# Single-residue swaps in a minibinder against Vibrio TusB/DsrH

The target is the sulfur relay protein TusB/DsrH from Vibrio.

Target sequence: MLHIIKSVAALDDAMALYSEQDDVLLIEDAVYAANPQHKAFSKVKAPSVFALQSDIEARGMSNRISPSIEVIGYAGFVELTAKQAKSLTWD

Starting minibinder sequence: MSEEERLRIEYVKALIQGRPVSEEVNKKYGGPGPPLQFGRMNLREVVEVLRVLHRLVGLSIEELVRIVRENAEDYDEEILRRAEEILLEELRQ

Structure prediction before any mutation:
């Protein structure tokens, strides 16, 4: 399953349903959780986490993303949605 | 038009619009997320998205561009035209 997370507030609910075969994509304000200095970073406990580059750039975060998180563009987003049988959007 | 081609078109429309897909489409291609925001994409991003869609679903570049024109909420026509030209030339090689 692909979990598309749109806000920091939605992280707890999404991670409660996370399993090891799932992918996590952080978009919009949820990209703040990709910064190791943000208090919500500790909540992102998954082996496969991605963050959308356009949302990172819009928030001036390009130099603040954990190396453990893969930054992807819209093409990578399409690949993630095609890889997983289902996706859930959390806001 | 074949049944498989119809499903490919349905999937691409759903990706562009961020809309749910039928269970049949979901089995083959997965579920959509938020809409693809073509109006926010530069030329490189549009080319990369169209290239991936062509590879994943097997629709022609011309068909994909037509689907974007007909189904995207917003897009830059000049960028879309240039992306089509680039990809069609790429496939000839």

All structures and binding outcomes described here are computed predictions, and none has been measured experimentally.

1. V49A is predicted to be unfavorable for binding. In the starting sequence, which serves as the first working design, V49 lies in the binder's third helix and rests against the target's Y74 and A75. With alanine there, the binder can no longer be placed on the target with confidence. The two methyl groups removed probably fill hydrophobic space that alanine cannot reach, and valine stays.

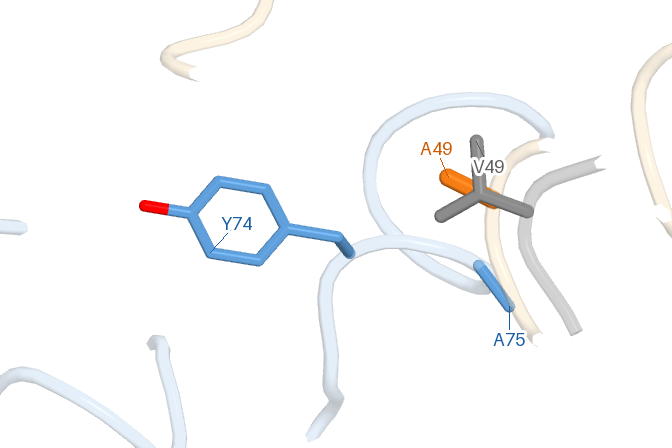
The V49A swap beside target Y74 and A75, with the old side chain in gray, the new one in orange and the target's residues in blue. Here and below, any dashes link polar atoms that lie close in one sampled model; the text follows the consensus of the predictions, so the two can differ.

2. For E45K, the prediction is reduced binding. E45, also in the binder's third helix, only grazes the target's Y74, yet the lysine variant has no reliable bound arrangement. So faint a contact does not explain the loss, although the reversed charge or the longer side chain may be responsible. The swap is dropped.

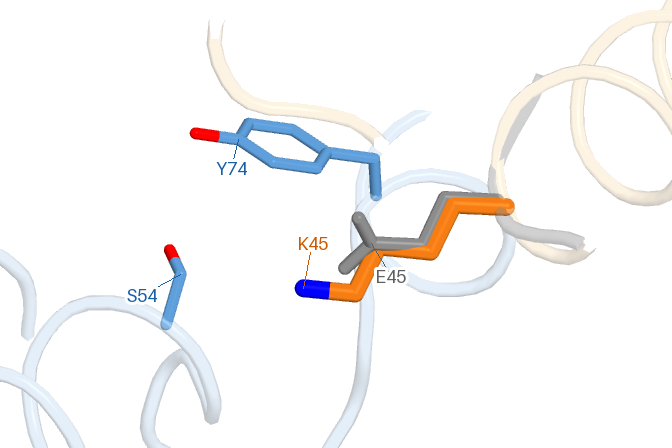
The E45K variant laid onto the earlier design's pose, with target S54 and Y74.

3. There is reason to expect that G33M makes binding neither appreciably stronger nor weaker. The binder's loop glycine lies at the edge of contact with target I4, F77 and T81, whereas methionine settles against F77 and T81. The added packing may be offset by the cost of ordering a flexible side chain or constraining the loop. The working design keeps glycine.

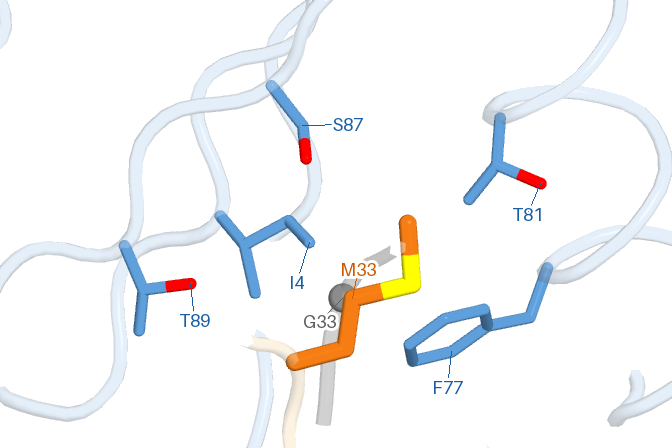
The G33M swap with target I4, F77, T81, S87 and T89.

4. L36V may, on the prediction, render the binder less potent at binding than the working design. From its loop, L36 lies against a hydrophobic patch formed by target Y74, F77 and V78, and the valine variant yields no trustworthy complex. Valine is also nonpolar, but it is shorter and branches nearer the backbone, which suggests that reach and shape matter here. Leucine is retained.

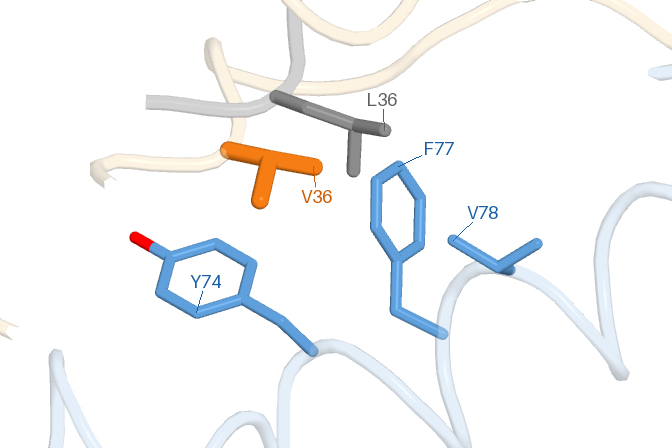
The L36V swap with target Y74, F77 and V78.

5. The computed effect of E48Q on binding is unfavorable. E48, in the binder's third helix, makes only marginal contact with target A75, and with glutamine the binder's placement becomes uncertain. Because the swap removes a negative charge while nearly preserving size, the charge may be useful, though no contact shows why. The variant is set aside.

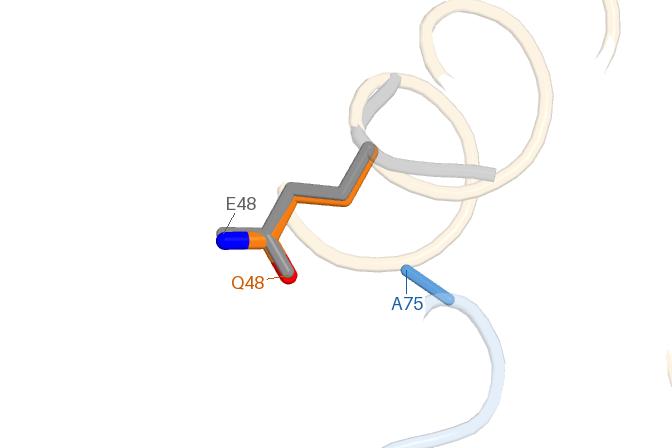
The E48Q swap with target A75.

6. With L36K, the predicted result is a reduction in binding. Leucine's packing against target Y74, F77 and V78 gives way to a complex that cannot be modelled with confidence. Lysine has ample length, but would bring a charge onto a nonpolar surface. Taken with L36V, this suggests that the position needs both hydrophobic character and sufficient reach, and L36 stays.

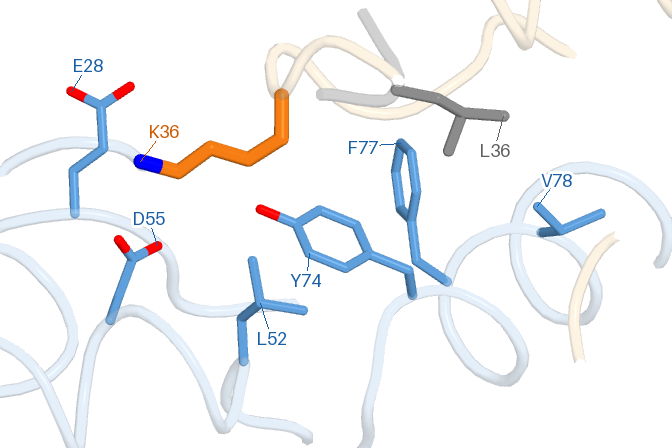
The L36K variant laid onto the earlier design's pose, with target E28, L52, D55, Y74, F77 and V78.

7. E45D can be expected to make binding stronger. Where glutamate merely brushes the target's Y74, aspartate sits firmly against it. The swap keeps the negative charge and removes one methylene group, so a compact acidic residue appears to fit beside this ring, a reading consistent with the result for lysine. The variant becomes the working design.

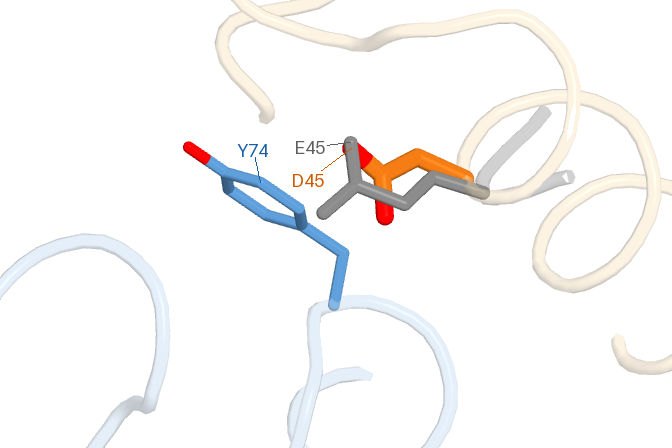
The E45D swap with target Y74.

8. G31S may make the binder more potent than the working design, as judged by predicted binding. The backbone of this binder loop residue forms a hydrogen bond to target S87 both before and after the swap, and serine adds packing against target K86. Elsewhere, binder L53 loses its contact with target V78. The closer fit of the loop plausibly outweighs that loss, and S31 is carried forward with D45.

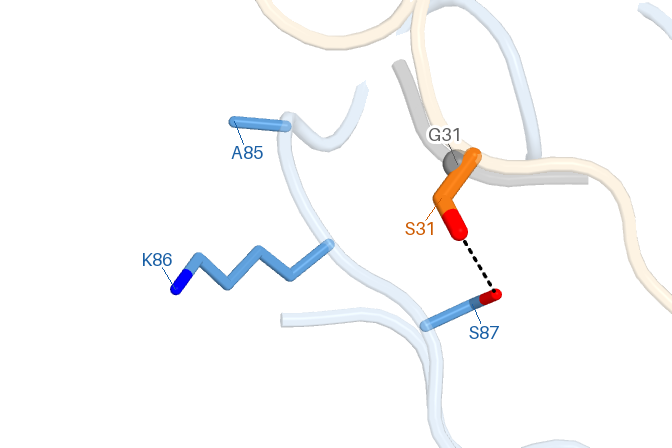
The G31S swap with target A85, K86 and S87.

9. H54R has essentially no predicted effect on binding. Neither histidine nor arginine keeps up any contact with the target from this position in the binder's third helix, which probably explains the indifference. Binder L56 regains the packing against target A82 seen in the starting design, without evident benefit. The working design keeps H54.

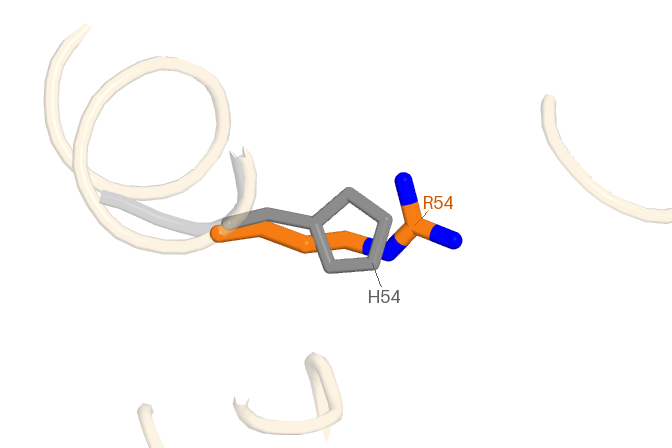
The H54R swap, with no target residue near enough to be drawn.

10. For E48D, the prediction is enhanced binding. Aspartate, like glutamate before it, only skims target A75, so the contacts do not account for the gain. Read alongside E48Q, the result may reflect a preference for negative charge held on a short side chain. D48 joins the working design.

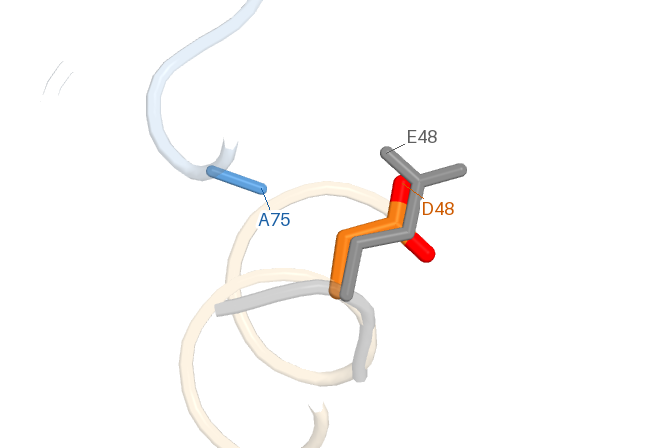
The E48D swap with target A75.

11. There is reason to expect that G30M makes binding far weaker. The binder's loop glycine lightly touches target T81, Q84 and A85, while methionine presses against these and against K86 and S87. However, the hydrogen bonds from binder N26 to the backbone of target A85 and from the backbone of binder P32 to target S87 disappear, as does the packing of binder S31 against target K86. The bulky side chain seems to displace its neighbors, and glycine is kept.

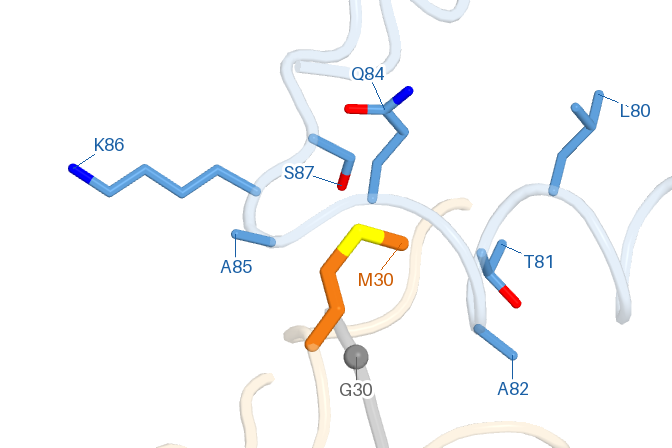
The G30M swap with target L80, T81, A82, Q84, A85, K86 and S87.

12. Y11F may leave the binder with lower predicted affinity than the working design. Y11, in the binder's first helix, has glancing contacts with target T81 and A82, and phenylalanine keeps only the latter. Binder L53 returns to target V78, but this does not compensate. The tyrosine hydroxyl may help to organize this edge of the interface, although the contacts offer little evidence. Tyrosine stays.

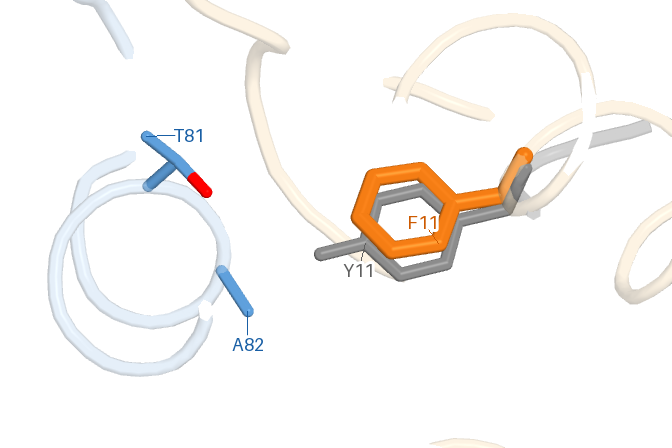
The Y11F swap with target T81 and A82.

13. S31L is computed to be strongly unfavorable for binding. Leucine still lies against target K86, but its backbone no longer hydrogen-bonds to target S87. Binder N26 also loses its bond to the backbone of target A85, while binder L53 regains target V78. As at position 30, a large side chain probably keeps the loop from seating against the target's strand. The swap is not adopted.

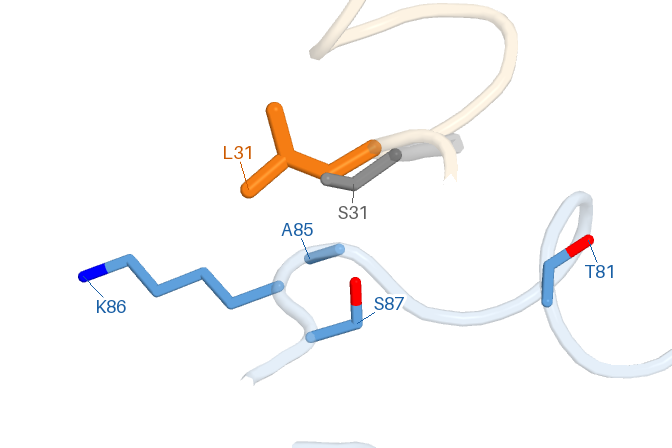
The S31L swap with target T81, A85, K86 and S87.

14. With N26A, the predicted result is improved binding. N26, in the binder's second helix, hydrogen-bonds to the backbone of target A85, which alanine scarcely reaches. In exchange, binder L15 comes to rest on target V78, and the side chain of binder S31 gains a hydrogen bond to target S87. Giving up one polar contact may let the surrounding interface settle more favorably. A26 enters the working design.

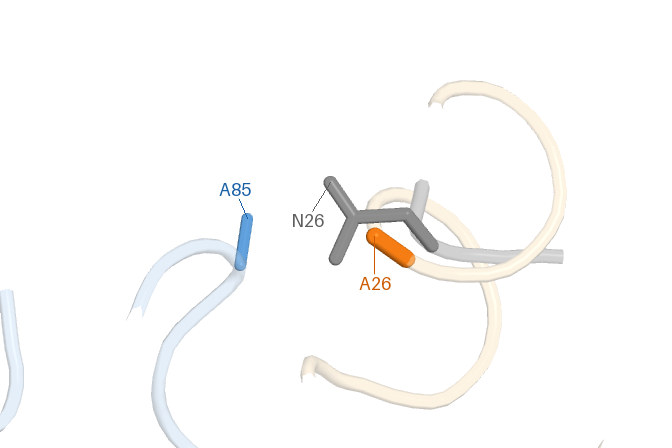
The N26A swap with target A85.

15. S31G can be expected to make binding weaker. Glycine preserves the binder's main-chain hydrogen bonds to target S87 and to the backbone of target T81 and Q84. It lacks serine's packing against target K86 and its side-chain bond to S87. Since the backbone bonds survive, this reversion points to the serine side chain itself as useful, in agreement with G31S. Serine is retained.

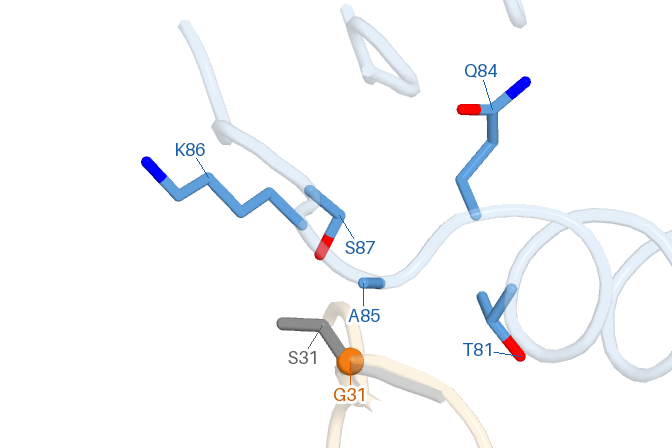
The S31G swap with target T81, Q84, A85, K86 and S87.

16. M41I may, as modelled, render the binder far less potent at binding than the working design. Both residues lie against target Y74 from this binder loop, but with isoleucine the binder's D45 loses its own packing on that ring. Branching near the backbone could disturb an arrangement that flexible methionine accommodates, though this lost contact may not explain so large a drop. Methionine stays.

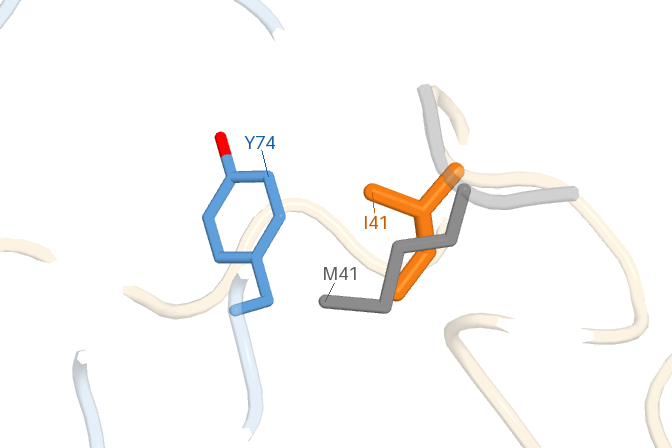
The M41I swap with target Y74.

The best design overall is variant 14, which carries N26A, G31S, E45D and E48D. It is predicted to bind far better than the starting design, and its interface is modelled with confidence.

Final sequence: MSEEERLRIEYVKALIQGRPVSEEVAKKYGSPGPPLQFGRMNLRDVVDVLRVLHRLVGLSIEELVRIVRENAEDYDEEILRRAEEILLEELRQ

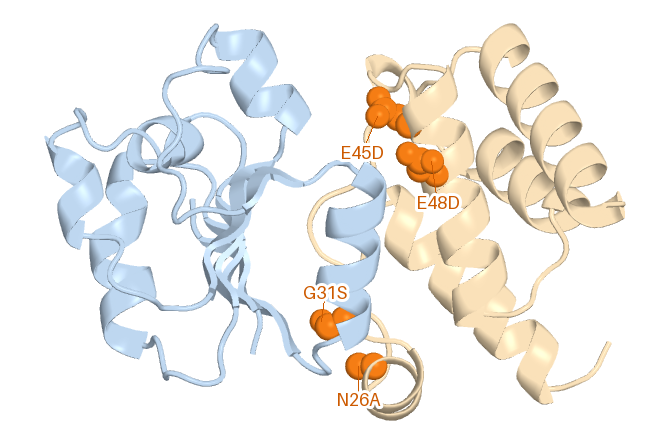
The whole final complex, with the target in pale blue, the binder in pale orange and the side chains that differ from the start as orange spheres.

The predictions favor a binder that covers the target's helical face around Y74, F77 and V78 with well-fitted nonpolar side chains. Binder M41 and V49 meet target Y74, and binder L36 meets target F77 and V78; every replacement tried at these positions lowers predicted binding. Binder L15, P34, V52 and L53 extend the packing, and binder R55 forms a salt bridge with target E79, although no swap tests these residues. At binder positions 45 and 48, near target Y74 and A75, the short, acidic aspartate is preferred.

Along the target's strand at K86 and S87, the predictions favor a close-lying, hydrogen-bonded binder loop with glycine at 30 and serine at 31, together with alanine at 26 and tyrosine at 11 in the binder's helices. They argue against bulk at 30 or 31, a shortened side chain at 36 or 49, lysine at 36 or 45, isoleucine at 41 and loss of the charge at 48. Added packing alone does not ensure better predicted binding, and it is most costly where it displaces the loop's backbone hydrogen bonds to the target.